The surface this nanobody covers lies on two helical stretches of a bacterial YdhG-like domain-containing protein. It mixes nonpolar side chains, including phenylalanines, leucines and alanines, with negatively charged glutamates.

Target sequence: MNPSQDKIESIDAYISQFPLDIQLILKKLRKVIKEAAPESSEKISYQMPTFVLNGNLVHFAAQKKHIGFYPTPSAIIAFEEALKDYKTSKGAIQFPFDKPIPYELVREIVLFRVAENKLK

Starting nanobody: QVQLQESGGGLVQAGGSLRLSCAASGRTFRLIYMGWFRQAPGKEREFVATVSLLTDKIVYADFVKGRFTLSRDNAKNMVYLQMNSLKPEDTAVYYCGASVKYRYDPTRGIYDYWGQGTQVTVSS

The predicted pose of the binder on its target:
Amino acid sequence: MNPSQDKIESIDAYISQFPLDIQLILKKLRKVIKEAAPESSEKISYQMPTFVLNGNLVHFAAQKKHIGFYPTPSAIIAFEEALKDYKTSKGAIQFPFDKPIPYELVREIVLFRVAENKLK
Amino acid sequence: QVQLQESGGGLVQAGGSLRLSCAASGRTFRLIYMGWFRQAPGKEREFVATVSLLTDKIVYADFVKGRFTLSRDNAKNMVYLQMNSLKPEDTAVYYCGASVKYRYDPTRGIYDYWGQGTQVTVSS
């Protein structure tokens, strides 16, 4: 049997394990991130989709009722006004599935992370 | 941790032009906006123009539309304000501001760092 179906090693394989409506959300999130960070590469890290550009850039994961988005604490601090209506922790943001995913905000956050990683 | 230095102010006749510069130095890698505000004697500081360093989107105050142009040089962390067709009403101290915070409305003057200002005086 194909070992890659038992072990998640790509963002494609990660996304394929979810219901179709969630897959559409995850595919759009991936596209928005890649458009904002076209020089980034993809991997699985911490069992999550991960984008890399001069180090880890952002991660995301699908949870039961939300997307977990992981842009690092610096981004959460910088975007605190825009994030006031979302649940956040030190390095994580929750985007509930029962509300529109704020893809343009995600784009801005990724652009911030790209600039941060390139200039360090 | 960020220092801002304005330059380019001075005295000019009405209808003239000036070019203001603002250099950012220090830990500039988290800056999101850089912009210009001004304050005339006896008035509140008011928004002139700002640029997102993430998207390059520029916003101008209504009163400067068509007369002032904001531009930037990413390599040098510089923003410029080209001021044309100057009027005596443009007389003010012009301040450069920079922010490490994203705002839905960056025209509100909630900026984290400010320069000391440069005087612009437009004589009639």
């Amino acid at each position: 049997m194909n070992p890659s179906q038992d072990k998640i090693e790509s963002i494609d394989a990660y996304i394929s394990q979810f219901p179709l409506d969630i897959q559409l959300i995850l595919k759009k999130l991936r596209k928005v991130i890649k458009e904002a960070a076209p020089e980034s590469s993809e991997k699985i890290s911490y069992q999550m989709p991960t984008f890399v550009l001069n180090g880890n850039l952002v991660h995301f994961a699908a949870q039961k009722k939300h997307i977990g988005f992981y842009p690092t604490p610096s981004a959460i601090i910088a975007f605190e006004e825009a994030l006031k209506d979302y649940k956040t922790s030190k390095g994580a943001i929750q985007f509930p599935f029962d509300k529109p995913i704020p893809y343009e905000l995600v784009r801005e956050i990724v652009l911030f992370r790209v600039a941060e990683n390139k200039l360090k | 941790q960020v220092q801002l230095q304005e330059s380019g102010g001075g005295l000019v006749q009405a209808g003239g032009s000036l070019r203001l510069s603002c250099a950012a130095s220090g830990r500039t890698f988290r800056l999101i906006y850089m912009g210009w505000f001004r304050q005339a004697p006896g008035k509140e500081r008011e928004f002139v123009a700002t640029v997102s360093l993430l998207t390059d989107k520029i916003v101008y105050a209504d009163f400067v539309k068509g007369r002032f142009t904001l531009s930037r040089d990413n390599a040098k962390n510089m923003v410029y304000l080209q001021m044309n067709s100057l009027k005596p009403e443009d007389t003010a101290v012009y301040y450069c501001g920079a922010s490490v915070k994203y705002r839905y409305d960056p025209t509100r003057g909630i900026y984290d760092y400010w320069g000391q200002g440069t005087q612009v005086t437009v004589s009639s």

All structures and outcomes here come from computational prediction, and none is measured in an experiment. Each round makes one mutation in the working design, the best nanobody so far. Residues are numbered sequentially along each chain, not by an antibody scheme.

Problem 1. What does Y102L, tyrosine to leucine in the nanobody's CDR3 loop, do to the starting design?

Solution. It is predicted to bind far worse. Tyr102 forms a backbone-to-backbone hydrogen bond with target Ala78 and rests against Phe79, Ala82 and Glu108. The leucine variant cannot be placed reliably on the target, so its contacts offer no explanation. Tyrosine stays.

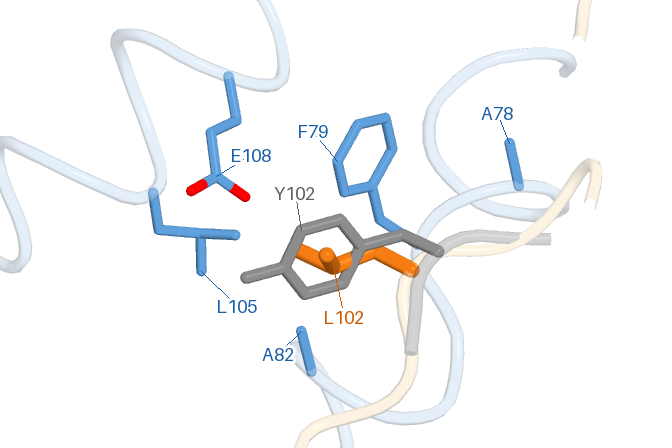
Y102L near target Ala78, Phe79, Ala82 and Glu108, with the old side chain gray, the new one orange and target residues blue. These views use one predicted model apiece and draw its polar contacts as dashes; only those that persist from model to model count as bonds in the text.

Problem 2. How does L54F, leucine to phenylalanine in CDR2, fare?

Solution. The mutation is predicted to destabilize the complex greatly. Leu54 lies against target Leu111 and Phe112, a natural nonpolar match. No dependable arrangement emerges with phenylalanine, so crowding is only a possibility. Leucine stays.

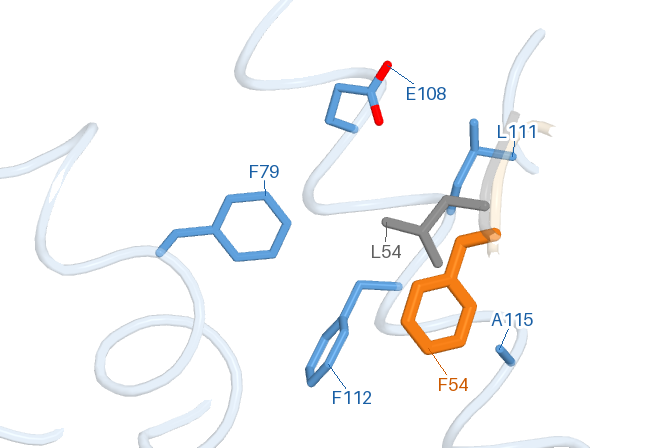
L54F beside target Leu111, Phe112 and Ala115.

Problem 3. What follows from Y102S, which puts a small polar residue in CDR3?

Solution. Predicted binding is worse, and the mutation is dropped. Ser102 keeps the backbone bond to target Ala78 and the contact with Phe79, but loses Ala82 and Glu108. Nanobody Tyr104 also loses target Ala82. Reduced packing may explain the cost, though size alone cannot, since the larger leucine fares worse still.

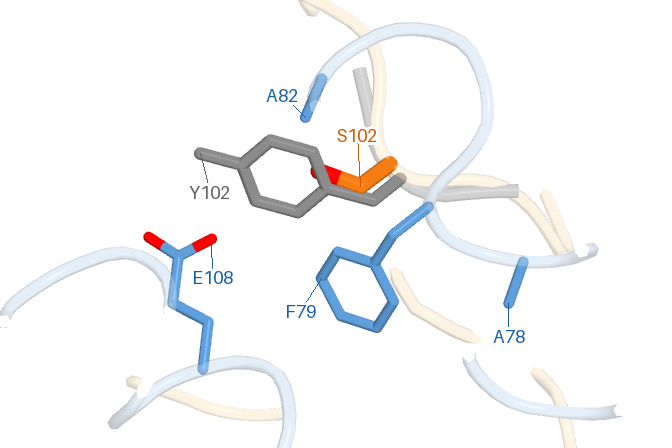
Y102S with target Ala78, Phe79, Ala82 and Glu108.

Problem 4. What is the effect of S52N, serine to asparagine in CDR2?

Solution. It is predicted to stabilize the complex. Ser52 has no consistent contact with the target, whereas Asn52 hydrogen-bonds to target Glu108. The longer side chain probably brings a donor within reach of the carboxylate. S52N enters the working design.

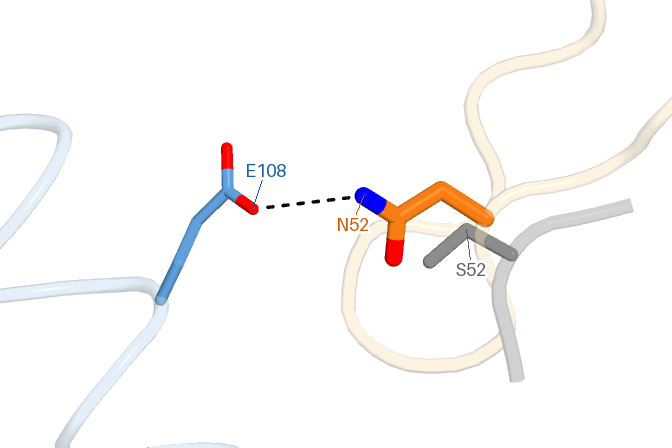
S52N and target Glu108.

Problem 5. What happens with R30P, arginine to proline in CDR1?

Solution. The nanobody is predicted to bind far better. Arg30 leans on target Phe112 and forms a salt bridge with Glu116. Pro30 gives up that bridge and sits against Phe112, Ala115, Glu116 and Leu119. Its compact ring may fit the helix surface while stiffening the loop. The gain comes even though nanobody Phe29 loses its packing against target Glu116 and Leu119, and nanobody Lys101 loses target Ile77. R30P is carried forward.

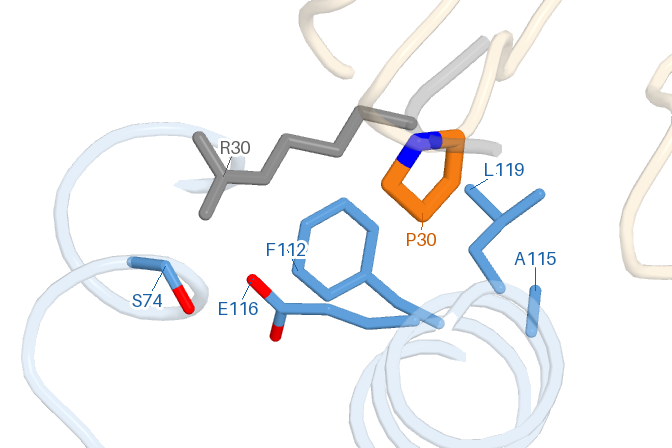
R30P with target Phe112, Ala115, Glu116 and Leu119.

Problem 6. How does the working design respond to P30S in CDR1?

Solution. A large destabilization is predicted. Ser30 only grazes target Phe112, leaving the rest of proline's patch. Nanobody Phe29 regains target Leu119, and nanobody Lys101 picks up target Ile77 and Ala78, but these apparently cannot compensate. Proline stays.

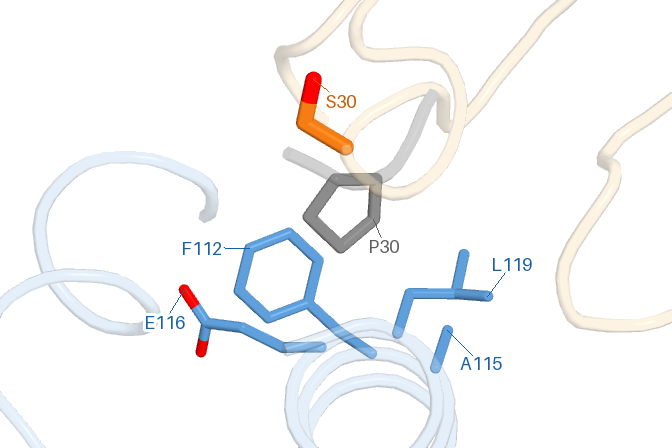
P30S with target Phe112, Ala115, Glu116 and Leu119.

Problem 7. What does K101P, lysine to proline in CDR3, do?

Solution. This variant is predicted to bind much worse. The salt bridge from Lys101 to target Glu80 disappears, and Pro101 merely brushes target Ala78. Losing the positive charge and constraining the backbone could both contribute. Lysine stays.

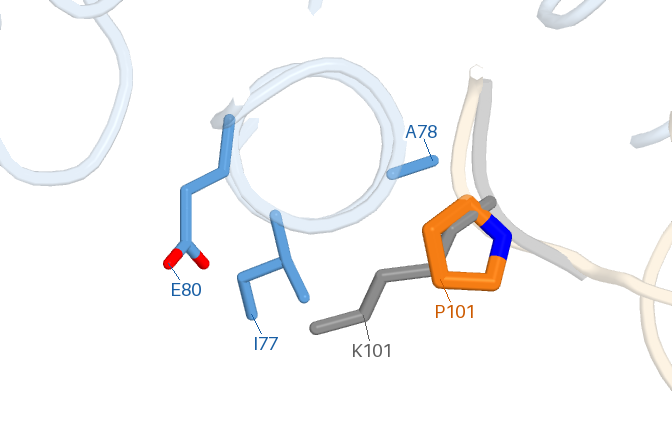
K101P near target Ile77, Ala78 and Glu80.

Problem 8. How does P30F, which adds an aromatic ring to CDR1, fare?

Solution. It is predicted to destabilize the complex severely and is discarded. Despite its size, Phe30 covers only target Phe112 and Glu116. Nanobody Phe29 gains target Leu119, but nanobody Arg103 loses its salt bridge to target Glu81. Nonpolar bulk seems a poor substitute for proline's shape.

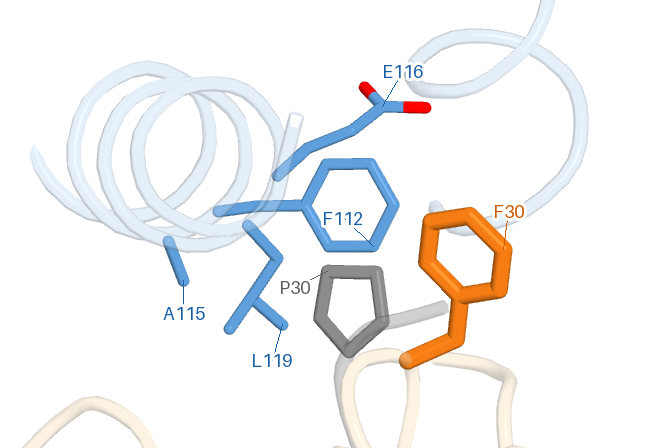
P30F with target Phe112, Ala115, Glu116 and Leu119.

Problem 9. What comes of F29L, phenylalanine to leucine in CDR1?

Solution. Predicted binding is about the same. Phe29 now only skims target Leu119, and Leu29 makes similarly faint contact with target Glu116 and Leu119. The position appears peripheral in this design, and phenylalanine is kept.

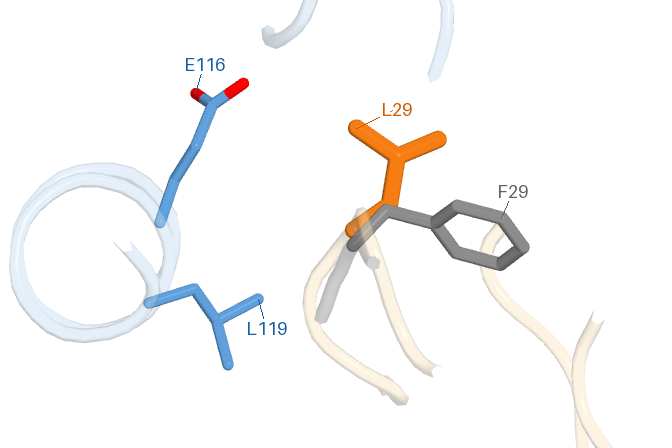
F29L beside target Glu116 and Leu119.

Problem 10. With Asn52 and Pro30 in the nanobody, what does L54F in CDR2 do?

Solution. The design is predicted to bind far worse. Phe54 keeps leucine's contacts with target Leu111 and Phe112 and adds Ala115, so the contacts do not explain the loss. The larger ring may strain the fit. Leucine remains.

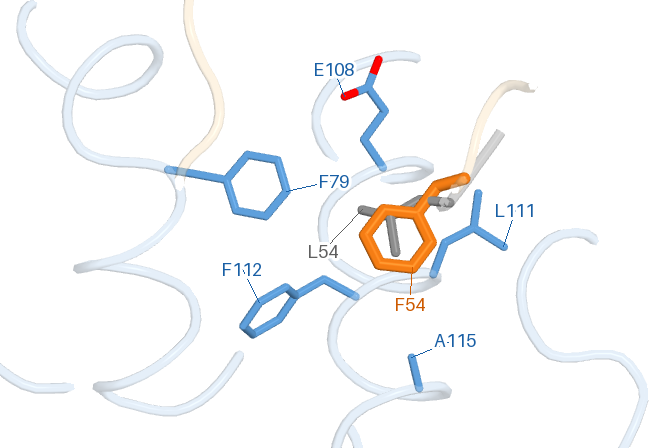
L54F with target Leu111, Phe112 and Ala115.

Problem 11. In that same working design, what does Y102S in CDR3 do?

Solution. The predicted stability of the complex is essentially unchanged. Ser102 retains the backbone bond to target Ala78 and the contact with Phe79, while losing Ala82 and Glu108, just as in round 3. Perhaps the improved CDR1 and CDR2 now make that loss tolerable. With nothing gained, tyrosine stays.

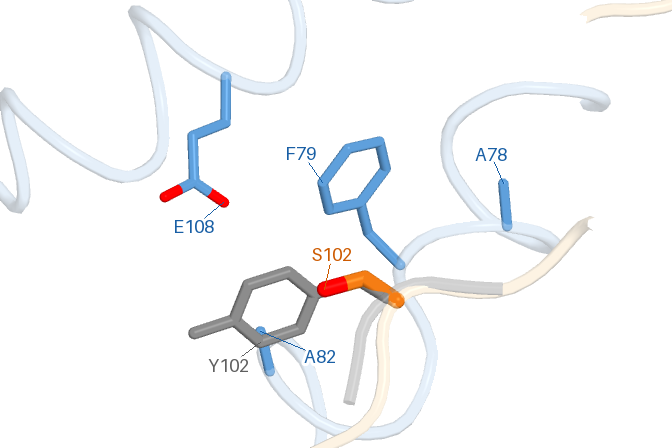
Y102S near target Ala78, Phe79, Ala82 and Glu108.

Problem 12. What is the effect of N52T, asparagine to threonine in CDR2?

Solution. Much worse binding is predicted. Asn52 touches target Glu108 only lightly at this stage, and Thr52 finds no steady partner. Nanobody Arg103 also loses its salt bridge to target Glu81. Threonine, like serine, may be too short, though so faint a contact hardly explains the size of the drop. Asparagine stays.

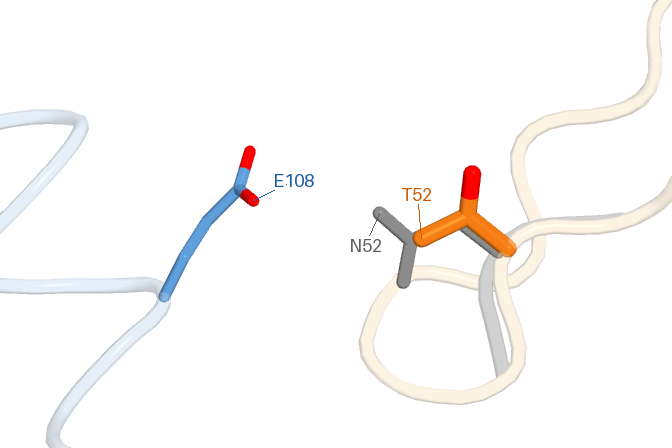
N52T and target Glu108.

Problem 13. How does K101R, lysine to arginine in CDR3, fare?

Solution. It is predicted to bind about equally well. Arg101 lacks lysine's salt bridge to target Glu80 and just grazes Ile77 and Ala78. That particular bridge therefore seems dispensable when the residue remains long, flexible and positive. The working design keeps lysine.

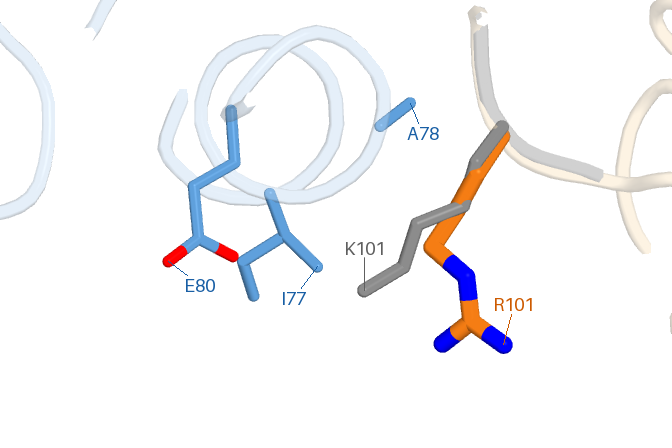
K101R near target Ile77, Ala78 and Glu80.

Problem 14. What happens with P30N, proline to asparagine in CDR1?

Solution. The mutation is predicted to destabilize the complex sharply. Asn30 holds target Phe112 but loses Ala115, Glu116 and Leu119. As with serine, nanobody Phe29 gains target Leu119 and nanobody Lys101 gains target Ile77 and Ala78, seemingly without replacing proline's fit. Proline remains.

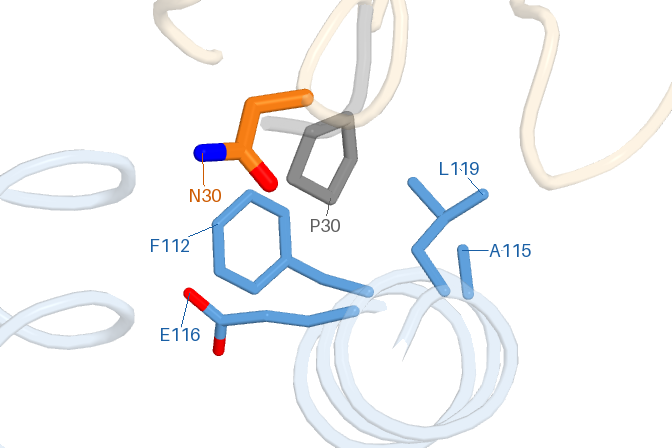
P30N with target Phe112, Ala115, Glu116 and Leu119.

Problem 15. What follows from Y102W, tyrosine to tryptophan in CDR3?

Solution. The nanobody is predicted to bind better. Trp102 preserves the backbone bond to target Ala78 and the packing against Phe79 and Ala82, adds Glu81, and now hydrogen-bonds to Glu108. Nanobody Lys101 also settles against target Ile77 and Ala78. The indole plausibly helps by combining a broad face with an NH donor. Y102W joins the working design.

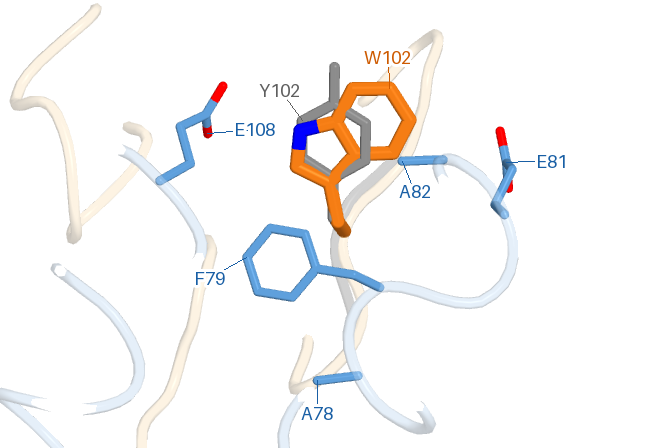
Y102W with target Ala78, Phe79, Glu81, Ala82 and Glu108.

Problem 16. With Trp102 in the nanobody, what does P30S in CDR1 do?

Solution. It is predicted to bind far worse. Pro30 here rests on target Phe112, Ala115 and Glu116, whereas Ser30 scarcely reaches Phe112. Nanobody Phe29 gains target Glu116 and Leu119, but neither this nor the tryptophan appears to make up for the loss. Proline is retained.

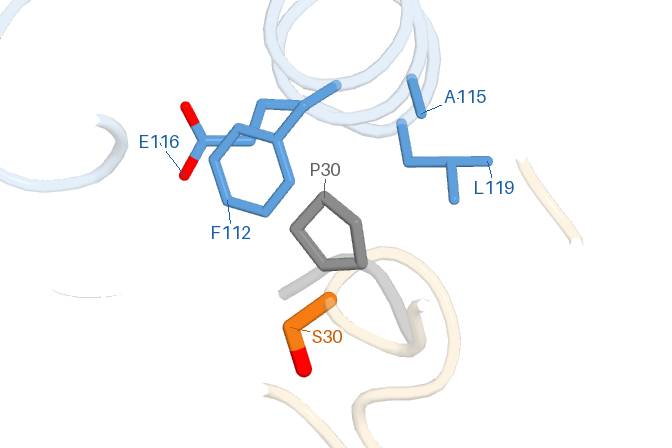
P30S near target Phe112, Ala115, Glu116 and Leu119.

The best design overall carries R30P, S52N and Y102W. It is predicted to bind far better than the starting nanobody, and its interface is modelled with confidence.

Final nanobody: QVQLQESGGGLVQAGGSLRLSCAASGRTFPLIYMGWFRQAPGKEREFVATVNLLTDKIVYADFVKGRFTLSRDNAKNMVYLQMNSLKPEDTAVYYCGASVKWRYDPTRGIYDYWGQGTQVTVSS

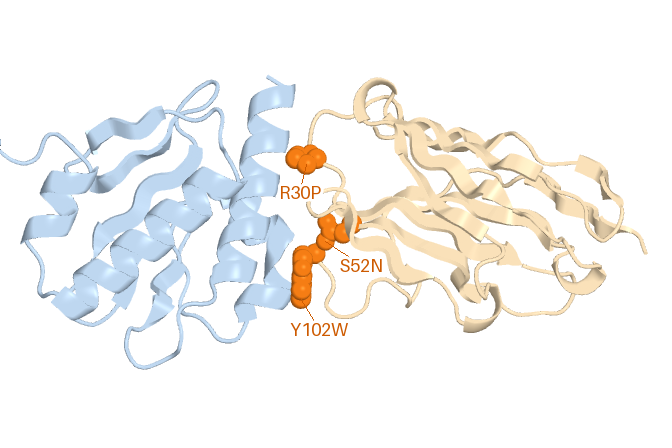
The whole final complex, with the target pale blue, the nanobody pale orange and the side chains from R30P, S52N and Y102W as orange spheres.

The predictions favor a binder that fits the target's nonpolar patches closely and offers donors or positive charges to its glutamates. Around target Phe112, that means proline at nanobody position 30 and leucine at 54, alongside the untested Ile32. Target Glu108 accepts hydrogen bonds from nanobody Asn52 and Trp102, and nanobody Thr55 rests against it.

In CDR3, tryptophan is the best residue tried at 102, covering target Phe79 and Ala82 while its backbone bonds to Ala78. Lysine or arginine serves at 101, near target Glu80. Target Glu81 takes a salt bridge from nanobody Arg103 and a backbone hydrogen bond from nanobody Tyr104, though neither is tested by mutation.

The predictions argue against serine, asparagine or phenylalanine at nanobody position 30, threonine at 52, phenylalanine at 54, proline at 101 and leucine at 102. Serine at 102 is tolerated only in the design already improved elsewhere, so a mutation is best judged in the design that will carry it.